# Reading the interface between a minibinder and a Nudix hydrolase domain

The starting design was a 68-residue minibinder that laid its second and third helices against a Nudix hydrolase domain-containing protein from Chloroflexota.

Target sequence: MENFDLDRIIDSKKIYQGSIINVKIDNVLLKTGIKASREVVEHRPAVAIVPVDSENNVLLVRQYRHPAKSDLLEVPAGMIEIGEEPEMAAIRELQEEVGYTSRNLRLLFGFWTSPGFTDEYIYGYLAQDLVERRLPRDFDEDISVEKIPIKRIQKLIRLGEIQDAKSIALLMTLETTM

Starting binder: MLTEEEVRKKLMEMTPEEFSELYRSAKGPTEEERMEMAIVYPDAMLAKGKGSELSDEHVKFMASIMNR

This is the structural model for those sequences.
């Protein structure tokens, strides 16, 4: 309705418009009356899913991440399409990346990834009662899924084998015996 | 009332936004039905342009939602 908050946007200047992110500078009026500049990276909201099988393994994916120049072990995740419900996006991303659907999907919590400069927000889900559901053809053997016992997750984080922030945040909610 | 053939065609053309509107409908699905819709949804989105892969059972289920 109203766009007013404690910090009011005076104007915005687009710097870059890309396929994944947009970058702008907002000139804002602080609640103190002082004017300030804010660098903002706009990013669509996303879902991230912790898939747990009946044997208490977590299904993770290994992805090359160009900015990190590394393969990272991560929870399956992806952007929400325009107008798409987060729950629907979570099932879609789980199926696309891991080849499973879930009959028991529960929202754990949502969170901002780096609110000092981006509005990227992630809805984190727990997915249980997994059922393998491979889509017809051309993605199946290219999916790299690693099944990892929940009890090993904290050790992998401590050893630096899981370094992705959204994955760490969500995986730390799992009960472990480590 | 939509026939199963009409439902299949609509599902093949539906955007994520249109499917989500049905999913959110106050007079539409129950919570359990919404979970089943979420399972049908990826198949419907991936079947677009192929004309074939949405199962008869999923089409019947969606017809029960869309004809309310």
């Amino acid at each position: 309705m109203e766009n007013f908050d404690l910090d009011r946007i005076i104007d915005s200047k687009k710097i870059y418009q890309g396929s994944i992110i947009n970058v702008k500078i907002d000139n804002v009026l602080l609640k103190t009356g002082i004017k300030a500049s804010r660098e903002v990276v706009e990013h669509r909201p996303a879902v991230a899913i912790v898939p747990v099988d009946s044997e208490n393994n977590v299904l993770l994916v290994r992805q090359y991440r160009h900015p990190a120049k590394s393969d990272l072990l991560e929870v399956p995740a992806g952007m929400i399409e325009i107008g798409e419900e987060p729950e629907m996006a979570a099932i879609r991303e789980l199926q696309e990346e891991v080849g499973y659907t879930s009959r028991n999907l529960r929202l754990l919590f949502g969170f901002w990834t780096s609110p000092g400069f981006t509005d990227e927000y992630i809805y984190g889900y727990l997915a249980q009662d997994l059922v393998e559901r491979r889509l017809p053809r051309d993605f199946d053997e290219d999916i790299s899924v690693e099944k990892i016992p929940i009890k090993r997750i904290q050790k992998l984080i401590r050893l630096g084998e899981i370094q992705d922030a959204k994955s760490i945040a969500l995986l730390m909610t799992l009960e472990t015996t480590m | 009332m939509l026939t199963e053939e009409e439902v299949r065609k609509k599902l093949m053309e539906m955007t994520p936004e249109e499917f989500s509107e049905l999913y959110r409908s106050a007079k539409g699905p129950t919570e359990e039905e919404r979970m089943e819709m979420a399972i049908v949804y990826p198949d419907a989105m991936l079947a677009k342009g192929k004309g074939s892969e949405l199962s008869d059972e999923h089409v019947k289920f969606m017809a029960s939602i869309m004809n309310r």

All structures and effects described here were predicted computationally and judged at the interface, not measured.

Binder helix 2 covered a target loop, with E17 against G83, S20 hydrogen-bonded to the backbone of G83 and E85, and R24 salt-bridged to E85. Binder F19 and Y23 reached M88 on the adjoining target helix.

Binder helix 3 followed that target helix, placing A38 and Y41 on M88 and P42 against I91, R92 and Q95. At one end, binder M35, E36 and I39 met a target strand at R103 and L105. At the other, binder D43 engaged target Q95 and R133, and L46 rested on target L135.

Every change was made in the binder, and each candidate was compared with the baseline, the best design up to that point.

## 1. P42I

P42I weakened predicted affinity for the target. Proline had fitted compactly against target I91, R92 and Q95, and with isoleucine the binder could not be placed reliably. A branched side chain probably needed more room than the two helices allowed.

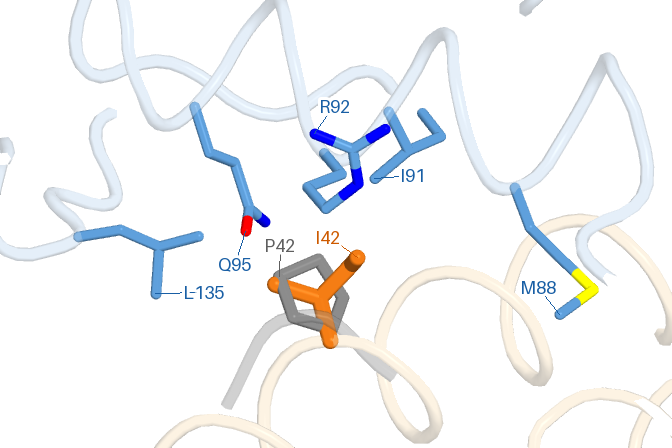
P42I near target I91, R92 and Q95, with the old side chain in gray, the new one in orange and target residues in blue. Dashes in these pictures mark polar contacts in a single prediction; a bond that most other predictions lack is treated as absent in the text.

## 2. E53D

With E53D, predicted binding came out weaker than for the baseline. This loop residue had no consistent contact with the target, yet shortening it by one methylene left the docking uncertain. The contacts did not explain the loss.

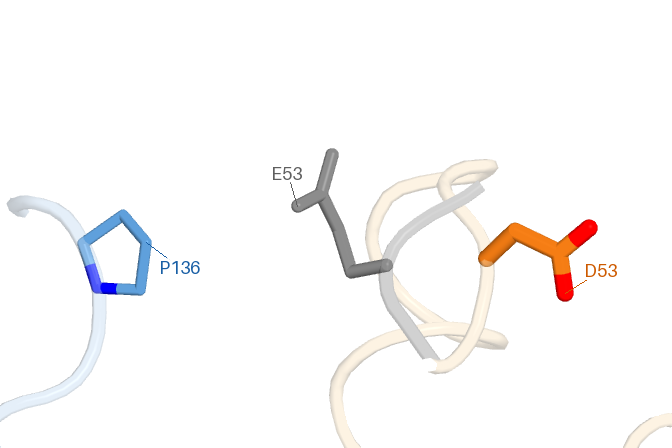
E53D, shown with target P136.

## 3. I39W and L46F

Introducing I39W and L46F gave much looser modelled binding. I39 had leaned on target R103 and L46 on target L135, and with both made aromatic, no dependable complex emerged. Crowding was plausible, but the effects of the two rings could not be separated.

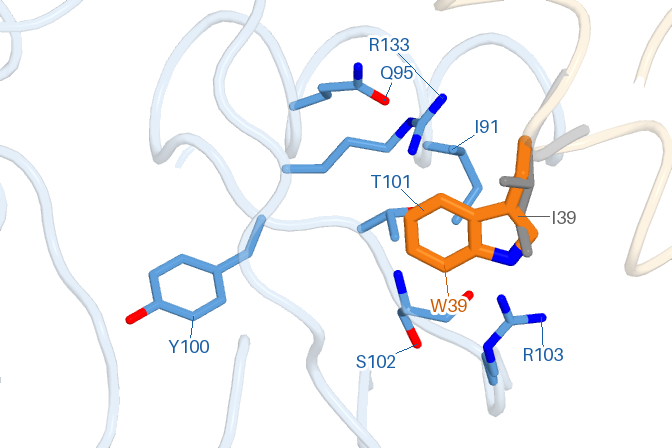
I39W overlaid on the earlier pose, near target I91, Y100 and R103.

## 4. E17L and R24W

For E17L with R24W, the direction of predicted binding was sharply downward. E17 had touched target G83, while R24 had both lain against target E85 and paired with its charge. The candidate found no convincing placement. Tryptophan could not keep that salt bridge, a likely cost, though the leucine may also have contributed.

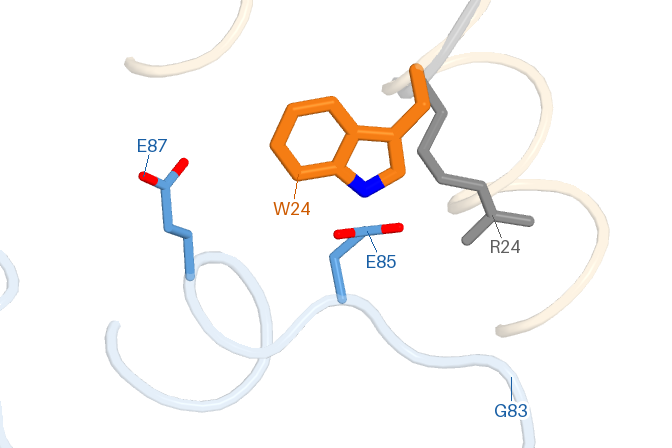
R24W superimposed on the earlier pose, with target G83, E85 and E87.

## 5. P42G

Predicted binding under P42G was improved, and this candidate became the baseline. Where proline had pressed on target I91, R92 and Q95, glycine only grazed R92 and Q95, but binder M45 gained a contact with R92. Removing the ring may have let helix 3 settle more comfortably, with a neighbour taking over some of the packing.

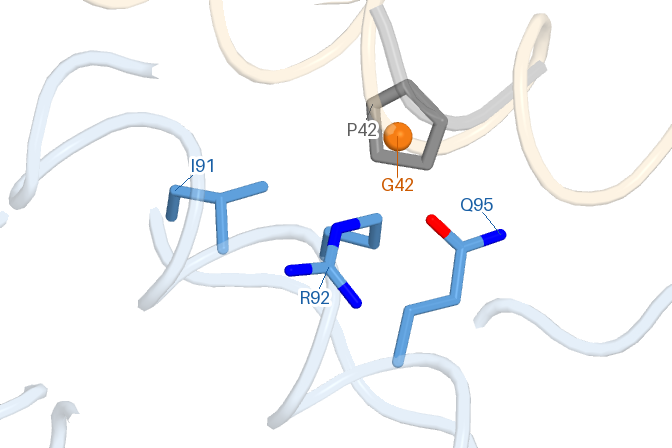
P42G facing target I91, R92 and Q95.

## 6. D43Q

D43Q greatly weakened computed affinity. The aspartate had hydrogen-bonded to target Q95 and formed a salt bridge with target R133, and without it the binding mode was unresolved. Glutamine can still hydrogen-bond but is longer and neutral, which suggested that the short, charged side chain mattered.

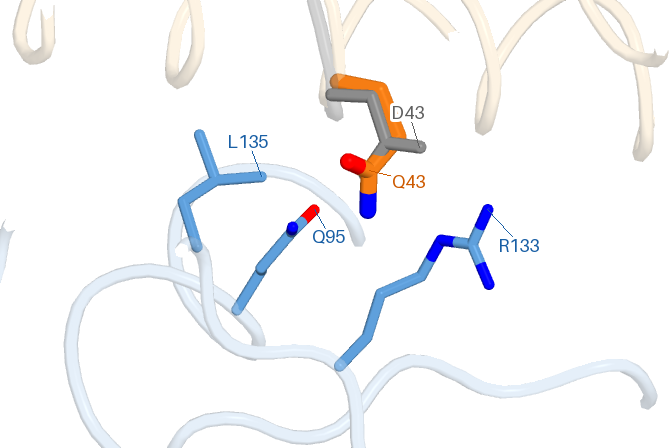
D43Q laid onto the earlier pose, beside target Q95, R133 and L135.

## 7. L46Y

With L46Y, modelled binding came out stronger, and the change was carried forward alongside G42. Leucine had contacted target Q95 and L135. Tyrosine kept only L135, and binder H58 lost a hydrogen bond to target R133. The broad ring may have covered L135 better, but the contacts alone did not account for the gain.

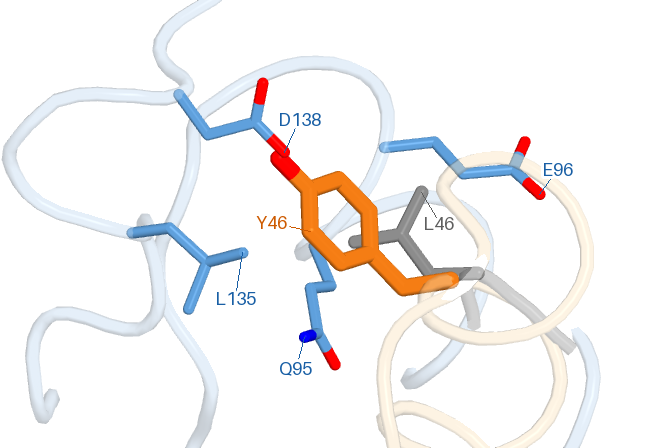
L46Y among target Q95, E96, L135 and D138.

## 8. S20K and M35Y

When S20K and M35Y were introduced, the prediction was for far looser binding. Serine had hydrogen-bonded to the target backbone at G83 and E85, and methionine had lain across target I91, R103 and L105. No trustworthy arrangement replaced these contacts. Lysine may have been too long to mimic serine, or tyrosine too rigid to mimic methionine; neither was tested alone.

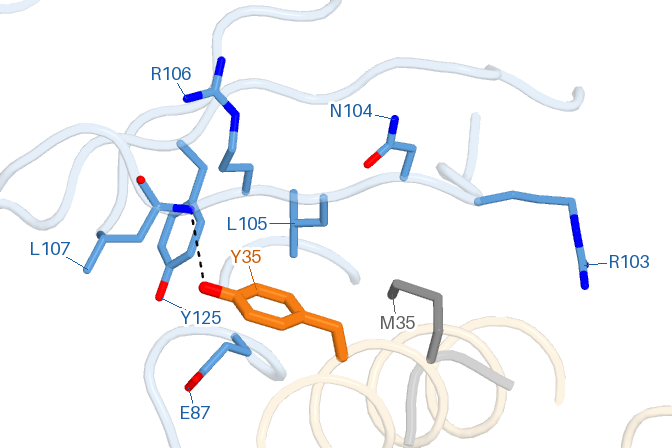
M35Y near target R103, N104 and L105.

## 9. Y41D

Y41D sent predicted binding steeply downward. The tyrosine had spanned target E84, M88 and R92 and hydrogen-bonded to E84, whereas the aspartate candidate could not be docked with confidence. The likely penalty was twofold: the loss of a ring covering M88 and the arrival of a negative charge near E84.

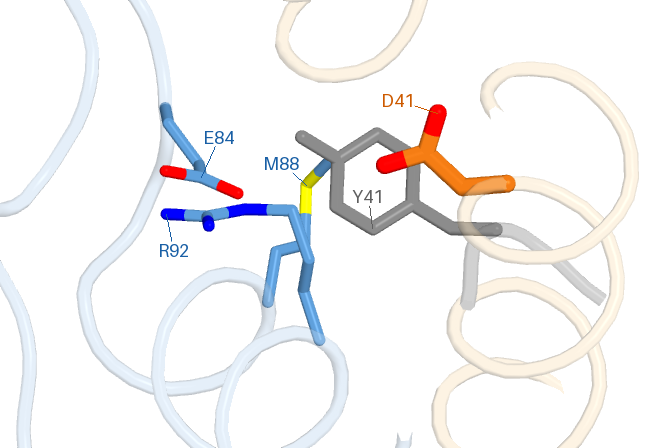
Y41D with target E84, M88 and R92.

## 10. A38L

Computed binding under A38L was improved, so L38 joined G42 and Y46 in the baseline. Alanine had touched target I91, while leucine reached target E87 and M88. Binder S20 stopped packing against target E85, and binder M35 against target I91, but the extra hydrophobic surface on M88 apparently outweighed those losses.

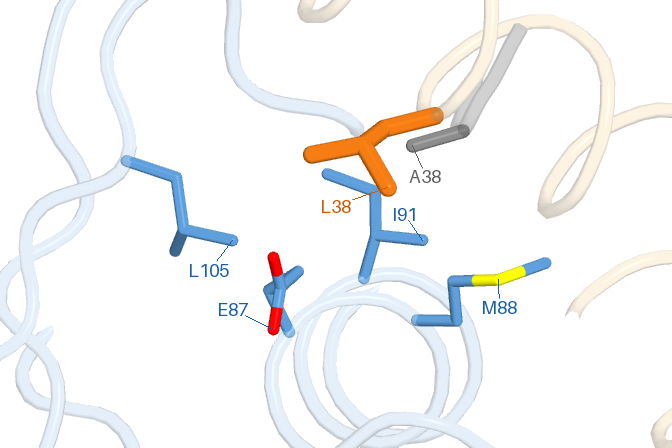
A38L among target E87, M88, I91 and L105.

## 11. G42M

G42M severely weakened predicted affinity. Glycine had only brushed target I91 and Q95, and methionine left the binder without a well-defined position. Taken with isoleucine and proline, this suggested that the sparse contacts at position 42 marked a close approach of two helices, with little space to fill.

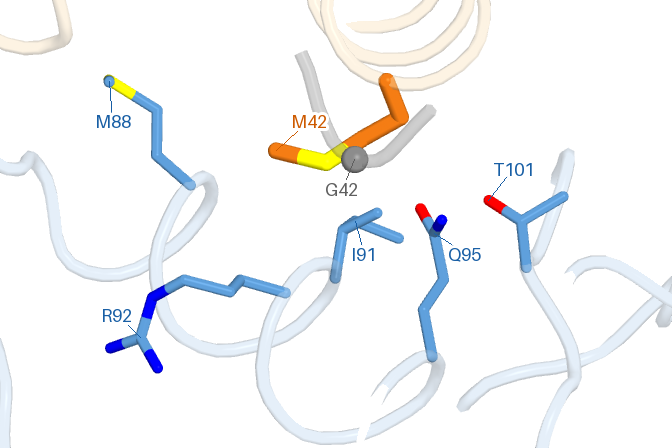
G42M facing target M88, I91, R92 and Q95.

## 12. P16V

With P16V, predicted binding came out about equal to the baseline, which was retained. Proline, early in helix 2, had touched target E81 and E84. Valine kept only E84, and binder S20 lost its hydrogen bond to the backbone of target E85, at no evident net cost.

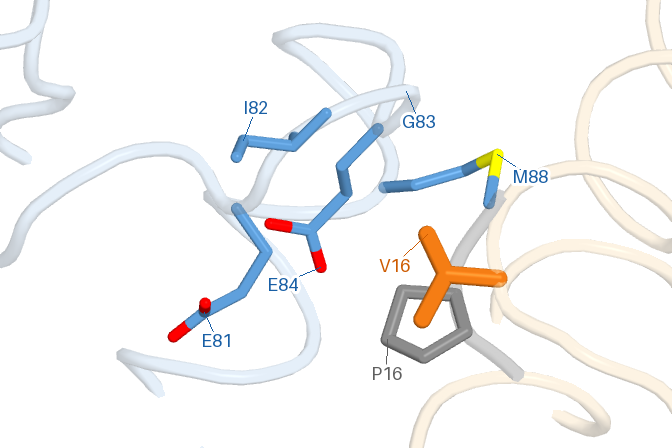
P16V beside the target stretch from E81 to E84.

## 13. S20Y

Putting in S20Y produced much looser computed binding. Tyrosine lay against target E85 and M88 but gave up serine's hydrogen bonds to the backbone of G83 and E85. Binder P16 also came away from target E81, and binder Y23 lost its packing against target E87 and M88. The ring seemed to win its own contacts by displacing its neighbours.

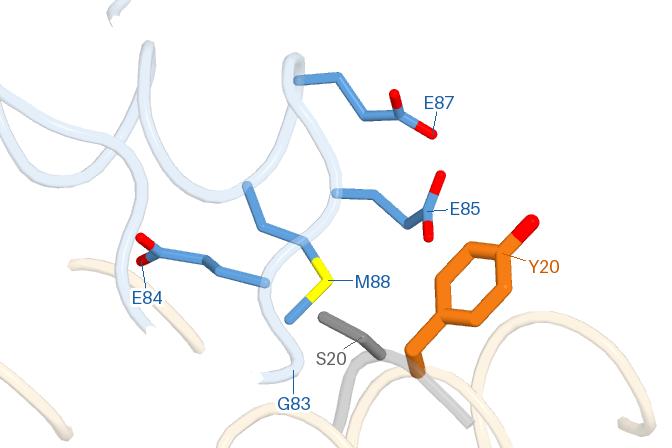
S20Y with target G83, E85, E87 and M88.

## 14. P16K

For P16K, predicted binding moved in neither direction to any clear degree, and proline stayed. Lysine kept the contact with target E81 and exchanged target E84 for R92. A positive charge near this acidic loop brought no salt bridge, and as with valine, the position appeared tolerant.

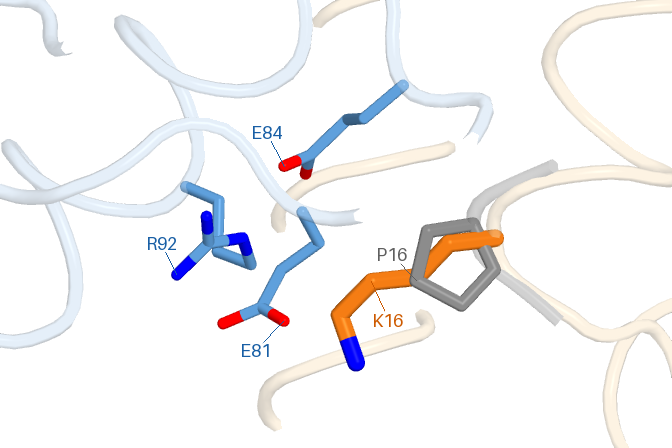
P16K near target E81, E84 and R92.

## 15. D43P

Modelled binding under D43P was badly impaired. Proline still touched target Q95 but had neither the hydrogen bond to it nor the salt bridge to target R133. Farther away, binder P16, E17 and Y23 lost contacts with target E81, G83 and M88, respectively. Proline may have distorted the helix, but the missing carboxylate was the feature it shared with glutamine.

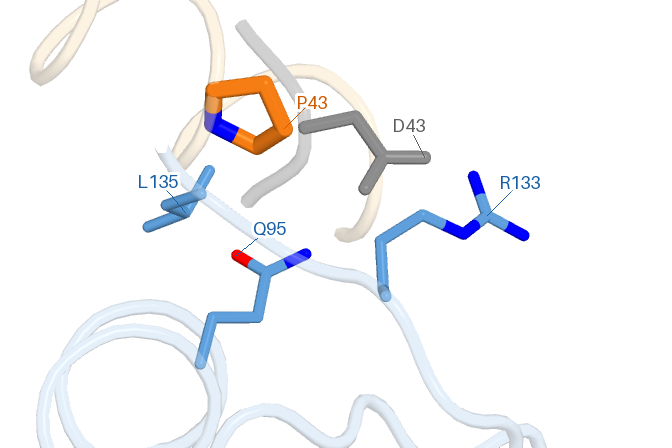
D43P beside target Q95, R133 and L135.

## 16. E17S

E17S left predicted affinity essentially as it was and was not adopted. Serine met target G83 just as glutamate had, so this contact seemed to need neither length nor charge. That pointed toward R24W as the costlier half of candidate 4, although serine was an imperfect guide to leucine.

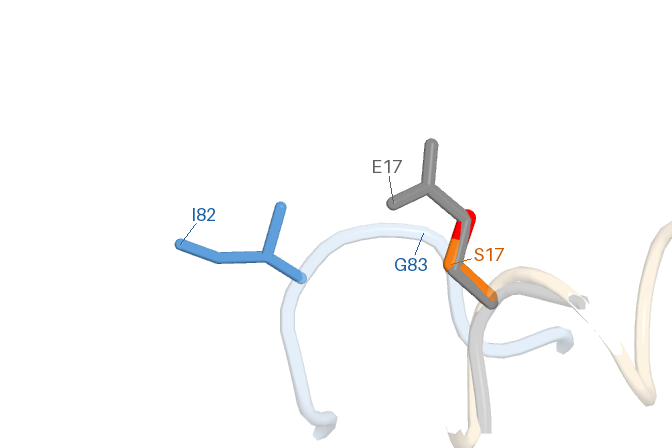
E17S next to target I82 and G83.

## 17. M45E and Y46M

With M45E and Y46M, predicted binding came out stronger than for the baseline, and both were kept. Glutamate preserved the contact with target R92, perhaps adding charge attraction, though no salt bridge appeared. In this baseline, Y46 had touched target Q95 and L135 and hydrogen-bonded to target D138; methionine lay against Q95 and E96 instead.

On helix 2, S20 traded its two bonds to the target backbone for a different hydrogen bond to E85, and P16 lost target E81. The gain could not be assigned to either change alone.

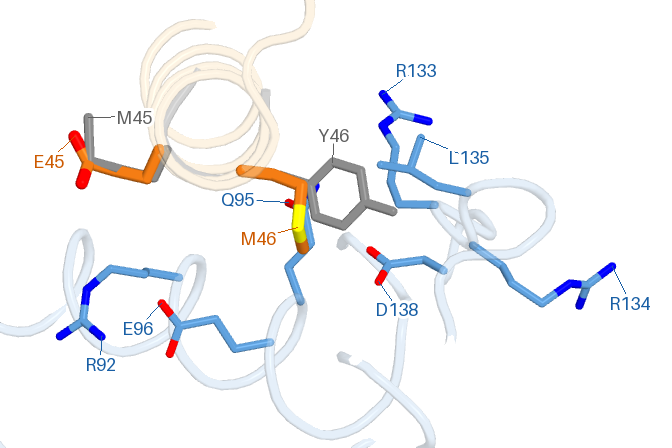
M45E and Y46M with target R92, Q95, E96, L135 and D138.

## The resulting design and what the target wants

The best design was candidate 17, which differed from the start by A38L, P42G, M45E and L46M, all in helix 3.

Final binder: MLTEEEVRKKLMEMTPEEFSELYRSAKGPTEEERMEMLIVYGDAEMAKGKGSELSDEHVKFMASIMNR

Its predicted binding was far better than that of the starting design. The interface was modelled with confidence and included salt bridges from binder K50 to target D138 and E141.

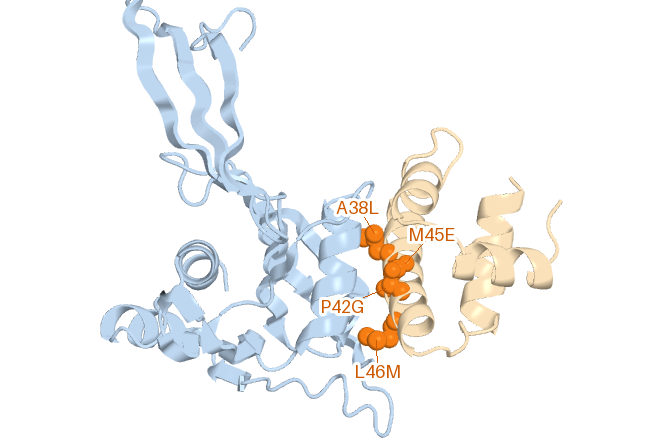
The final complex, with the target in pale blue, the binder in pale orange and side chains that differ from the start as orange spheres.

The predictions favored a binder that surrounded target M88 with hydrophobic surface, using F19, a leucine at 38 and a tyrosine at 41 that also bonded to target E84. They favored glycine at 42 against the target helix, aspartate at 43 for target Q95 and R133, and a small hydrogen-bonding serine at 20 beside the target loop. Glutamate at 45 and methionine at 46 were favored as a pair. The salt bridges from binder R24 to target E85 and from binder E36 to target R103 were present in the final design too, though neither was probed in isolation.

Binder position 16 accepted valine or lysine, and position 17 accepted serine. What the predictions argued against was bulk at 20 or 42, an acid in place of the ring at 41, and loss of the carboxylate at 43.